Side-chain changes in a minibinder against a glutamine amidotransferase domain

The target was a glutamine amidotransferase domain-containing protein from the Terrabacteria group.

Target sequence: MIIIDNYDSFTYNIVEYVRILGVKPKVFKNDEIEIKDLKNINFSSIIISPGPGNPYDGGISIDVIKNFYKTKKILGVCLGHQIIAACFKANVVKFKEPVHGKTSRIYFETNEPLFASFNQGFSATRYHSLIVDNNSINKKIKVIAKTEDNLIMGIKIEGYKLYGVQFHPESILTENGIKLIENFIRI

Starting binder sequence: QERRELERDARFLDRAAYELANSENASAEEYWSLLKQIEKFLFKVLARLRRAERRGDDEFAEYAKSLRKEFIEVYIELYELYEEAKQ

In silico complex, binder last:
């Protein structure tokens, strides 16, 4: 497993969950490695971390998605989710007010493997000022999770093992967050 | 024993949380530092809980679940204080 760290203070929590699940990830900051170097590493999966800014502030993350999404499974968290959406021509827009560590109830598509063993309405932590615009979703993007008020919280790119979640599964406050990471590893 | 180690860590963190929550001059950085210590503790408890479940140690598993639930509540309370101090 590769983890691309977008200079996020919570990337450590992702690494700890992955290690508890018995996986030894290689972690690179989004400006520490090139695609040619990644092609020389043996891995099956990629996690793209949260981070500051907008989808264009993700360093190598855009190129990682474009080069590997057909052959590797990829999970994008918060900023990483937004970068995936932008790569597939969805709009990432300002949310009316920044969300700082509040929880929301999450509702997901039945039978979606990423949410195996979750209960509908599970609580998850949100930290974001940007969101994927519902009106910009196209046929390549499947919305797999939402809040009760219809905010996009999870996506899958049709035909690929390419997932994004707007919420933070790595947060202590996210109900059963390690199970989401485990489900991703198992896919 | 794993339980005695966790009980010692829990007492230390619980005391530190109480003292910081009752401090008039606690900084956002102090709250943040303690939140990170509690996170590390909760990861340790979770790892030990999963080991206990694999070996069928139901008594330790229930202790670890209860301890985790308790310290998630401590984390929530401190996080609110951190957000207030940050403003």
């Amino acid at each position: 497993m590769i983890i691309i760290d977008n200079y996020d203070s919570f990337t450590y929590n992702i690494v700890e969950y992955v290690r508890i699940l018995g996986v030894k990830p290689k972690v690179f900051k989004n400006d520490e490695i090139e695609i040619k170097d990644l092609k020389n590493i043996n891995f099956s999966s990629i996690i793209i971390s949260p981070g500051p800014g907008n989808p264009y502030d993700g360093g190598i993350s855009i190129d990682v998605i474009k080069n590997f999404y057909k052959t590797k499974k990829i999970l994008g968290v918060c900023l990483g989710h937004q970068i995936i959406a932008a790569c597939f021509k969805a709009n990432v827009v300002k949310f009316k007010e920044p969300v700082h560590g509040k929880t929301s109830r999450i509702y997901f598509e039945t039978n979606e493997p990423l949410f195996a063993s979750f209960n509908q309405g599970f609580s998850a932590t949100r930290y974001h000022s940007l969101i994927v615009d519902n009106n910009s979703i196209n046929k390549k993007i499947k919305v797999i999770a939402k809040t009760e008020d219809n905010l996009i919280m999870g996506i899958k790119i049709e035909g690929y093992k390419l997932y994004g979640v707007q919420f933070h599964p790595e947060s202590i406050l996210t109900e059963n967050g390690i199970k989401l990471i485990e489900n991703f590893i198992r896919i | 024993q794993e339980r005695r180690e966790l009980e010692r860590d829990a007492r230390f963190l619980d005391r530190a949380a109480y003292e910081l929550a009752n401090s008039e001059n606690a900084s956002a950085e102090e709250y943040w530092s303690l939140l990170k210590q509690i996170e590390k503790f909760l990861f340790k408890v979770l790892a030990r809980l999963r080991r206990a479940e694999r070996r069928g140690d139901d008594e330790f598993a229930e202790y670890a679940k209860s301890l985790r639930k308790e310290f998630i509540e401590v984390y929530i309370e401190l996080y609110e204080l951190y957000e207030e101090a940050k403003q």

All structures and binding effects described here were computed, not measured.

The first mutant changed isoleucine 72 to phenylalanine and tyrosine 79 to methionine, both on binder helix 3. Ile72 had grazed target Ile172, and Tyr79 had hydrogen-bonded to target Tyr127. Computed binding went down, so the starting design remained the baseline. The mutant could not be placed reliably on the target, which left no contacts to explain the loss.

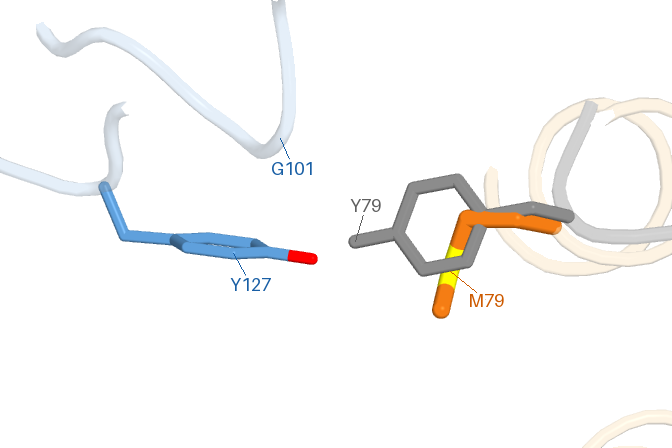
Tyrosine 79 to methionine, overlaid on the baseline pose, with the old side chain gray, the new one orange and target Gly101 and Tyr127 blue. In every panel, a dashed line is a polar contact in that particular model; some don't hold up in repeat predictions, and the text doesn't count them.

The next mutant changed arginine 68 to serine on helix 3, where the arginine had brushed target Tyr17. Computed binding fell, and no trustworthy bound arrangement emerged. Serine favors helices less than arginine does, so the cost may have lain in the binder's fold.

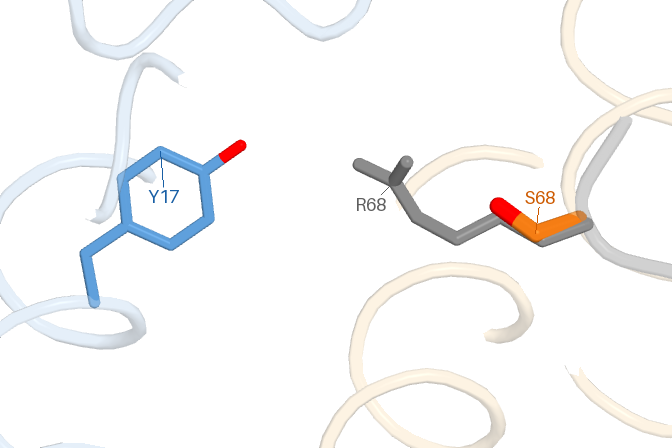
Arginine 68 to serine, overlaid on the baseline pose beside target Tyr17.

Further along helix 3, glutamate 83 to tyrosine replaced a residue in marginal contact with target His100. Computed binding went up, and this mutant became the baseline. Tyr83 lay against His100, probably offering it a broader surface than glutamate had. Binder Tyr79 traded its hydrogen bond for packing on target Gly101 and Leu173, while binder Phe43 lost contact with target Ile172.

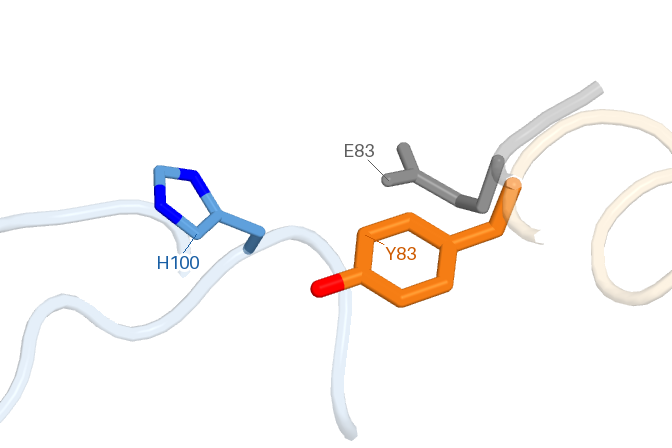
Glutamate 83 to tyrosine, with target His100.

Arginine 50 to tyrosine, on helix 2, came together with isoleucine 76 to lysine, on helix 3. Arg50 had formed a salt bridge with target Glu182, and Ile76 had rested on target Leu173. Computed binding rose sharply, and both changes were carried forward. Tyr50 packed against target Ile20, Leu21 and Ile178, while Lys76 kept the Leu173 contact. Binder Ala47 replaced binder Phe43 against Ile20, and binder Tyr83 left target His100. Covering a hydrophobic patch with a ring plausibly outweighed the salt bridge, though neither change was tested alone.

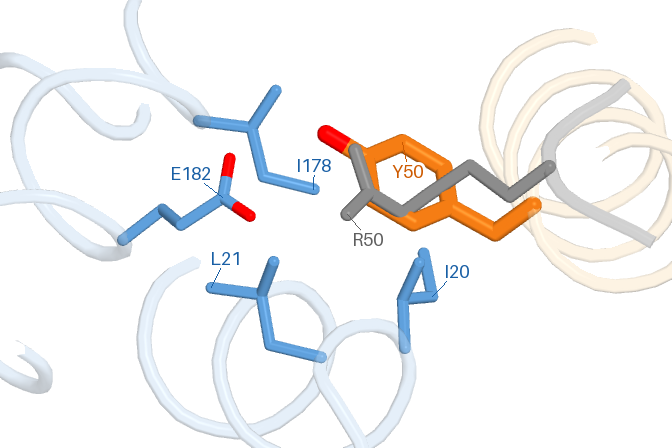
Arginine 50 to tyrosine, with target Ile20, Leu21, Ile178 and Glu182.

The following mutant combined alanine 47 to methionine with tyrosine 79 to methionine. Ala47, on helix 2, had sat against target Ile20, and Tyr79 against target Gly101 and Leu173. The pair lowered computed binding. Met47 still touched Ile20, but Met79 found no lasting partner, and binder Tyr83 lost a contact with target Lys102. Either crowding at position 47 or looser packing along helix 3 could have been responsible.

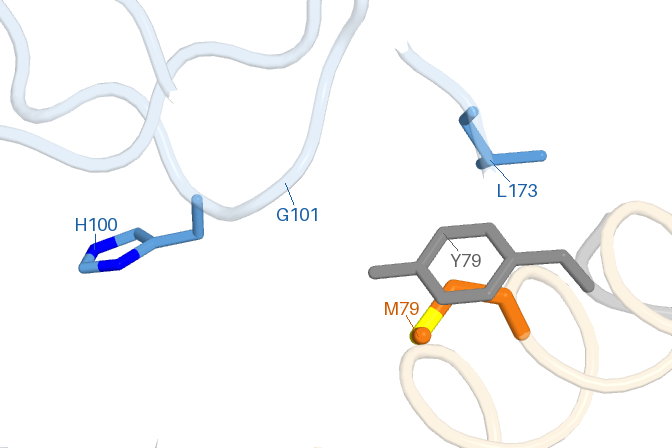
Tyrosine 79 to methionine, with target His100, Gly101 and Leu173.

On helix 2, glutamate 39 to alanine was paired with leucine 42 to methionine. Both original residues had packed against target Ile172, and Glu39 had also hydrogen-bonded to target Asn13. Computed binding dropped steeply. Met42 held on to Ile172, but Ala39 hardly reached it and could not form the hydrogen bond. Binder Tyr79 and Tyr83 also lost contacts. The missing polar link was a likely cause, although the methionine may have contributed.

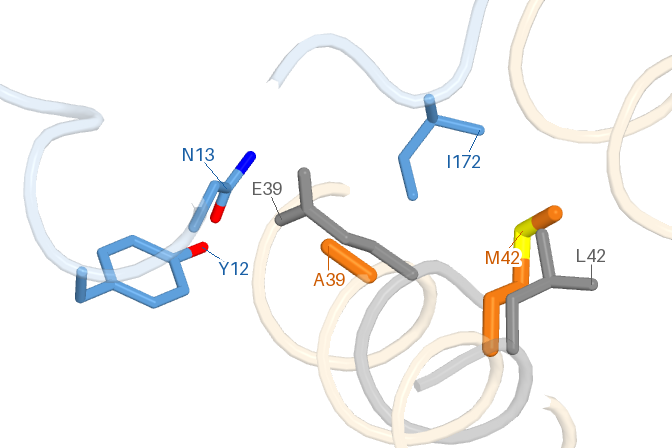
Glutamate 39 to alanine and leucine 42 to methionine, with target Tyr12, Asn13 and Ile172.

Phenylalanine 43 to isoleucine altered a helix 2 residue that had lain across target Asn13, Glu16 and Tyr17. Computed binding went up, making this the new baseline. Ile43 packed on Asn13 and Glu16, and no contact was gained. The smaller aliphatic side chain may simply have fitted more comfortably against the target helix.

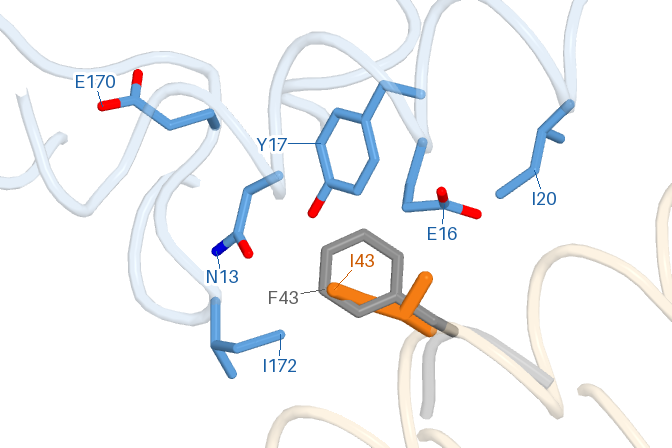
Phenylalanine 43 to isoleucine, with target residues including Asn13, Glu16 and Tyr17.

One helical turn along, alanine 47 to valine changed the binder residue resting on target Ile20. The result was a large fall in computed binding. Val47 touched the same partner, so the contacts did not explain it. Perhaps the helices approached too closely here for a side chain that branches next to the backbone, which would also fit the milder loss in the mutant carrying flexible Met47.

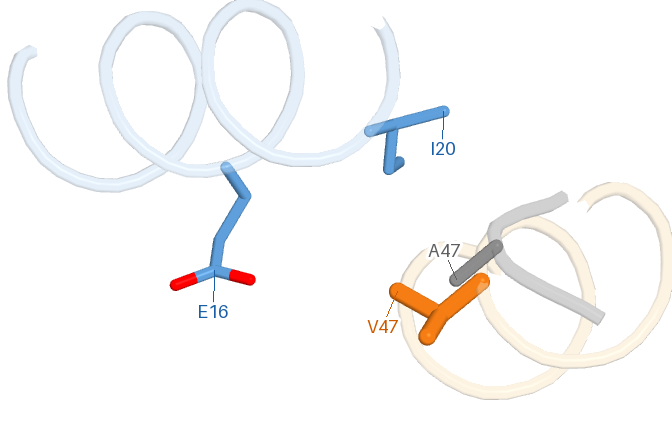
Alanine 47 to valine, with target Glu16 and Ile20.

Glutamate 39 to alanine and leucine 42 to methionine were then tried on the baseline containing Ile43. As before, both old residues had touched target Ile172, with Glu39 bonded to target Asn13. Computed binding went down. This time both new residues packed on Ile172, which strengthened the suspicion that the lost hydrogen bond mattered.

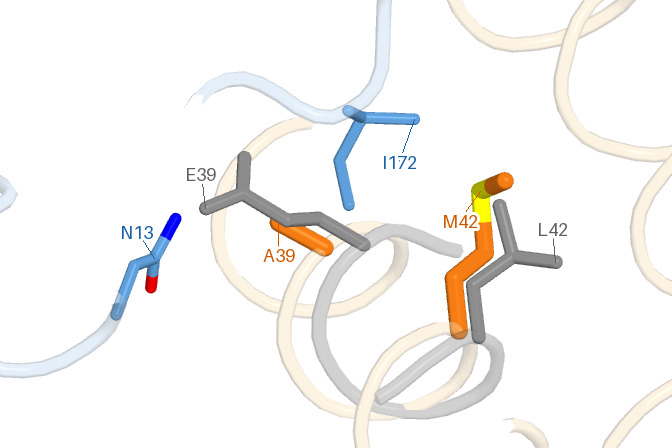
Glutamate 39 to alanine and leucine 42 to methionine, with target Asn13 and Ile172.

Lysine 76 to proline replaced a helix 3 residue that had leaned on target Leu173. This lowered computed binding. Pro76 still met Leu173, but binder Glu39 lost its hydrogen bond to target Asn13. Proline cannot donate a backbone hydrogen bond, so it may have distorted the helix and shifted the binder.

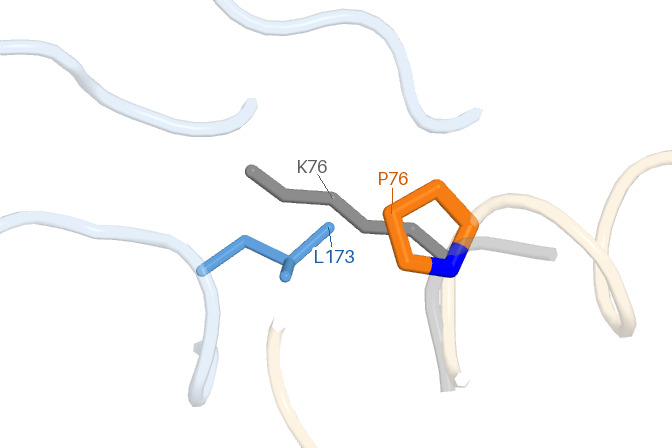
Lysine 76 to proline beside target Leu173, with the baseline overlaid on the mutant's pose.

Another mutant joined tyrosine 50 to lysine with tyrosine 75 to proline. Tyr50 had covered target Ile20, Leu21 and Ile178, and Tyr75, on helix 3, had covered target Ile172 and Leu173. Computed binding plunged, and the binder's position became uncertain. Losing two rings from hydrophobic surfaces and putting proline in a helix were both plausible causes, but they could not be separated.

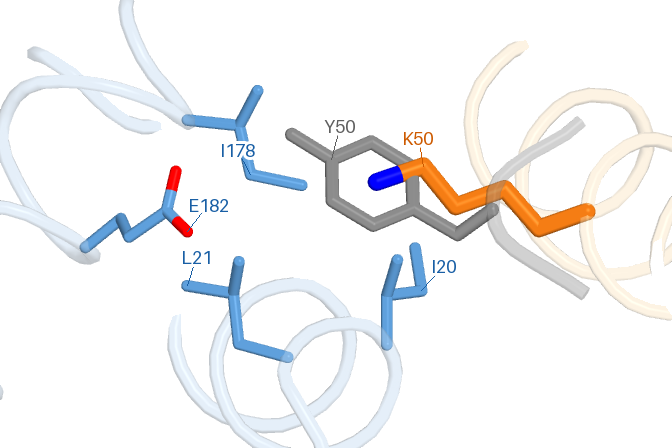
Tyrosine 50 to lysine, with target Ile20, Leu21, Ile178 and Glu182.

Phenylalanine 71 to methionine and tyrosine 79 to asparagine were made together on helix 3. Phe71 had had no stable target partner, whereas Tyr79, in this baseline, had packed on target Gly101 and hydrogen-bonded to target Tyr127. Computed binding rose, and both changes entered the baseline. Met71 stayed off the target, and Asn79 only skimmed target Gly101 and Leu173. However, binder Tyr83 now packed on Gly101, and binder Ile43 on target Tyr17. A smaller residue 79 may have let its neighbors settle closer, or Met71 may have adjusted the binder's own packing.

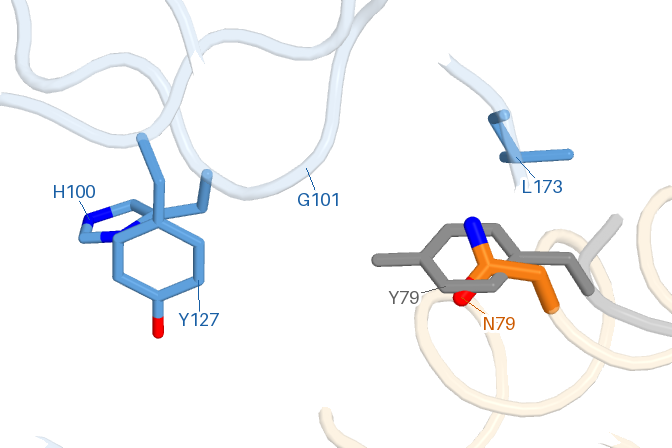
Tyrosine 79 to asparagine, with target His100, Gly101, Tyr127 and Leu173.

Next came glutamate 39 to glutamine with arginine 68 to leucine. Glu39 had bonded to target Asn13 and packed on target Ile172, while Arg68 had no longer made steady contact. Computed binding declined. Gln39 kept both interactions and Leu68 made none, so the contacts offered no explanation. Charge may have mattered at either position.

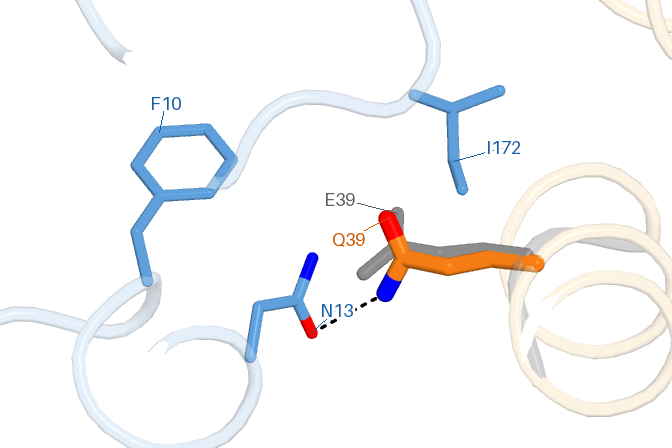
Glutamate 39 to glutamine, with target Phe10, Asn13 and Ile172.

Early in helix 2, tryptophan 32 to asparagine accompanied lysine 36 to arginine. Both old residues had lightly touched target Phe10. Computed binding was essentially unchanged, and the baseline was retained. Asn32 lost the contact while Arg36 packed against Phe10, so the two effects may have cancelled.

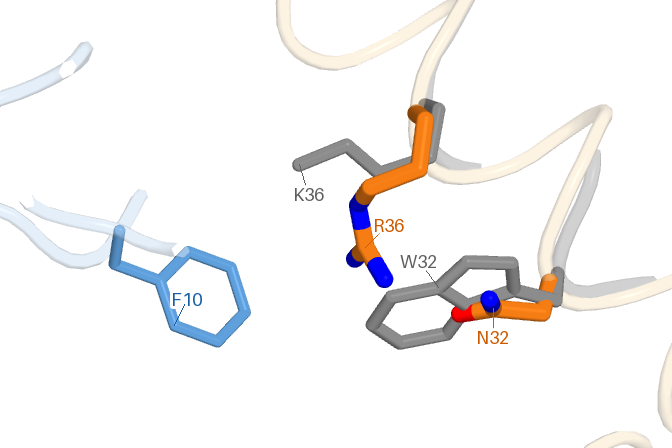
Lysine 36 to arginine and tryptophan 32 to asparagine, with target Phe10.

Serine 27 to threonine, in a binder loop, was combined with glutamate 80 to aspartate, on helix 3. Neither residue had engaged the target consistently. Computed binding stayed about level, and the changes were not kept. The new residues also lacked steady contacts, which probably explained why these conservative swaps mattered so little.

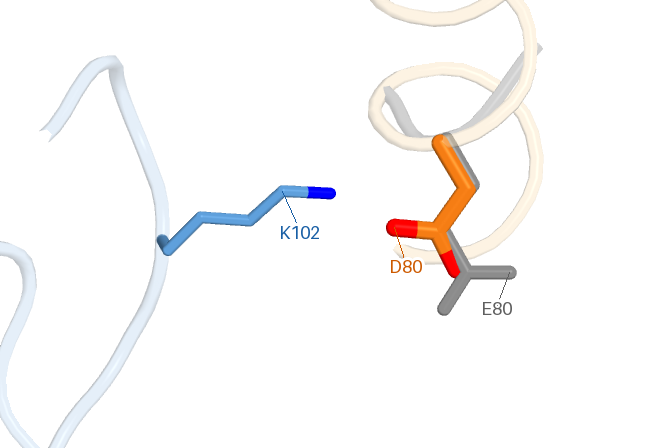
Glutamate 80 to aspartate, with target Lys102.

A further mutant changed glutamate 7 to alanine and isoleucine 43 to histidine. Glu7, on helix 1, had had no regular target contact, whereas Ile43 had packed on target Asn13, Glu16 and Tyr17. Computed binding went down. His43 touched the same residues, and Ala7 stayed clear of the target. A polar ring may have suited this spot less than isoleucine did, though an effect of Ala7 could not be excluded.

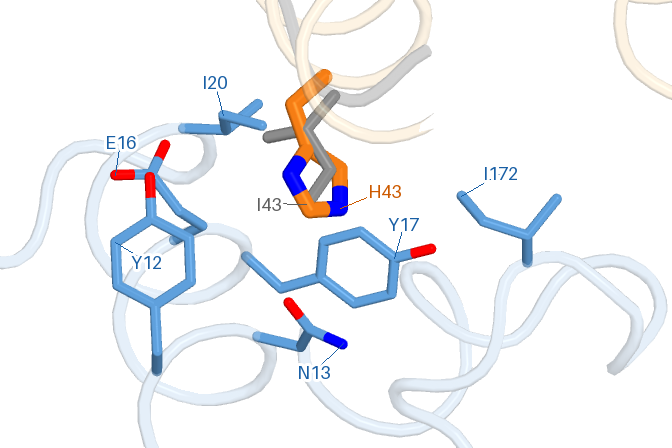
Isoleucine 43 to histidine, with target residues including Asn13, Glu16 and Tyr17.

Arginine 54 to phenylalanine, on helix 2, was tried with isoleucine 72 to methionine. Arg54 had hydrogen-bonded to the backbone of target Ile20, and Ile72 had just reached target Ile172. Computed binding fell. Met72 packed on Ile172, but Phe54 made no stable contact. The added packing apparently did not repay the lost hydrogen bond, although the changes were not isolated.

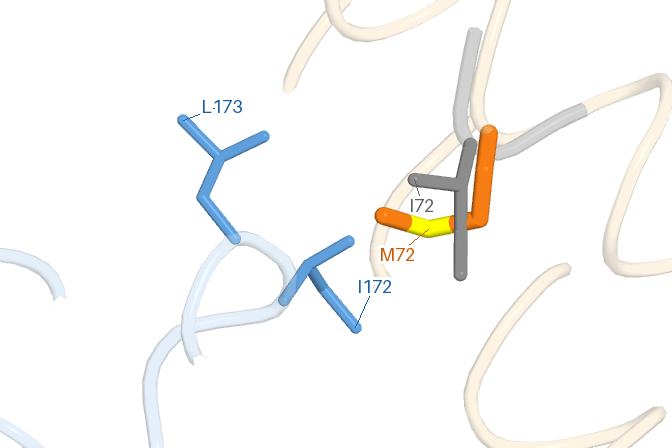
Isoleucine 72 to methionine, with target Ile172 and Leu173.

The best design overall was therefore the baseline carrying Ile43, Tyr50, Met71, Lys76, Asn79 and Tyr83. Its computed binding was far above that of the start, and its interface was predicted with confidence.

Final binder sequence: QERRELERDARFLDRAAYELANSENASAEEYWSLLKQIEKFLIKVLARLYRAERRGDDEFAEYAKSLRKEMIEVYKELNELYYEAKQ

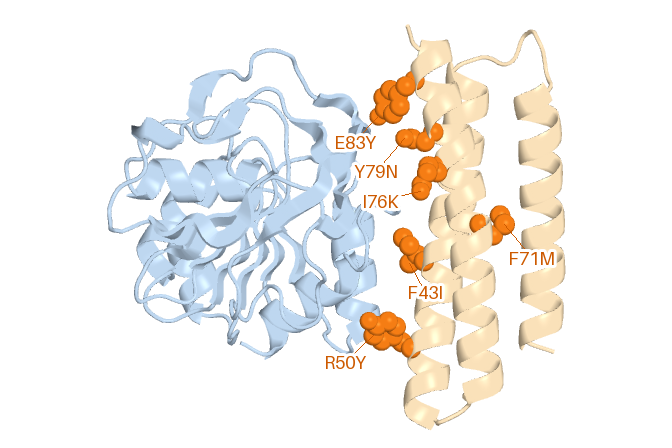
The whole final complex, with the target pale blue, the binder pale orange and the side chains that differ from the start as orange spheres.

The predictions favored a binder that covered the target's hydrophobic surface with helices 2 and 3. On helix 2, Leu46, a small Ala47 and an aromatic Tyr50 together covered target Tyr17, Ile20, Leu21 and Ile178, while a compact aliphatic Ile43 fitted against target Asn13, Glu16 and Tyr17. Binder Leu42, Tyr75 and Lys76 supplied packing for target Ile172 and Leu173, and a ring at binder position 83 reached target His100 and Gly101. Two hydrogen bonds flanked this surface, from binder Glu39 to target Asn13 and from binder Arg54 to the backbone of target Ile20. Binder position 79 did not need a ring, since the best design held asparagine there, although both mutants with methionine lost ground.

Single changes argued against valine at binder position 47, serine at 68 and proline at 76. With less certainty, because the changes came in pairs, the predictions also disfavored histidine at 43, replacing Glu39 or Arg54, and giving up the tyrosines at 50 and 75.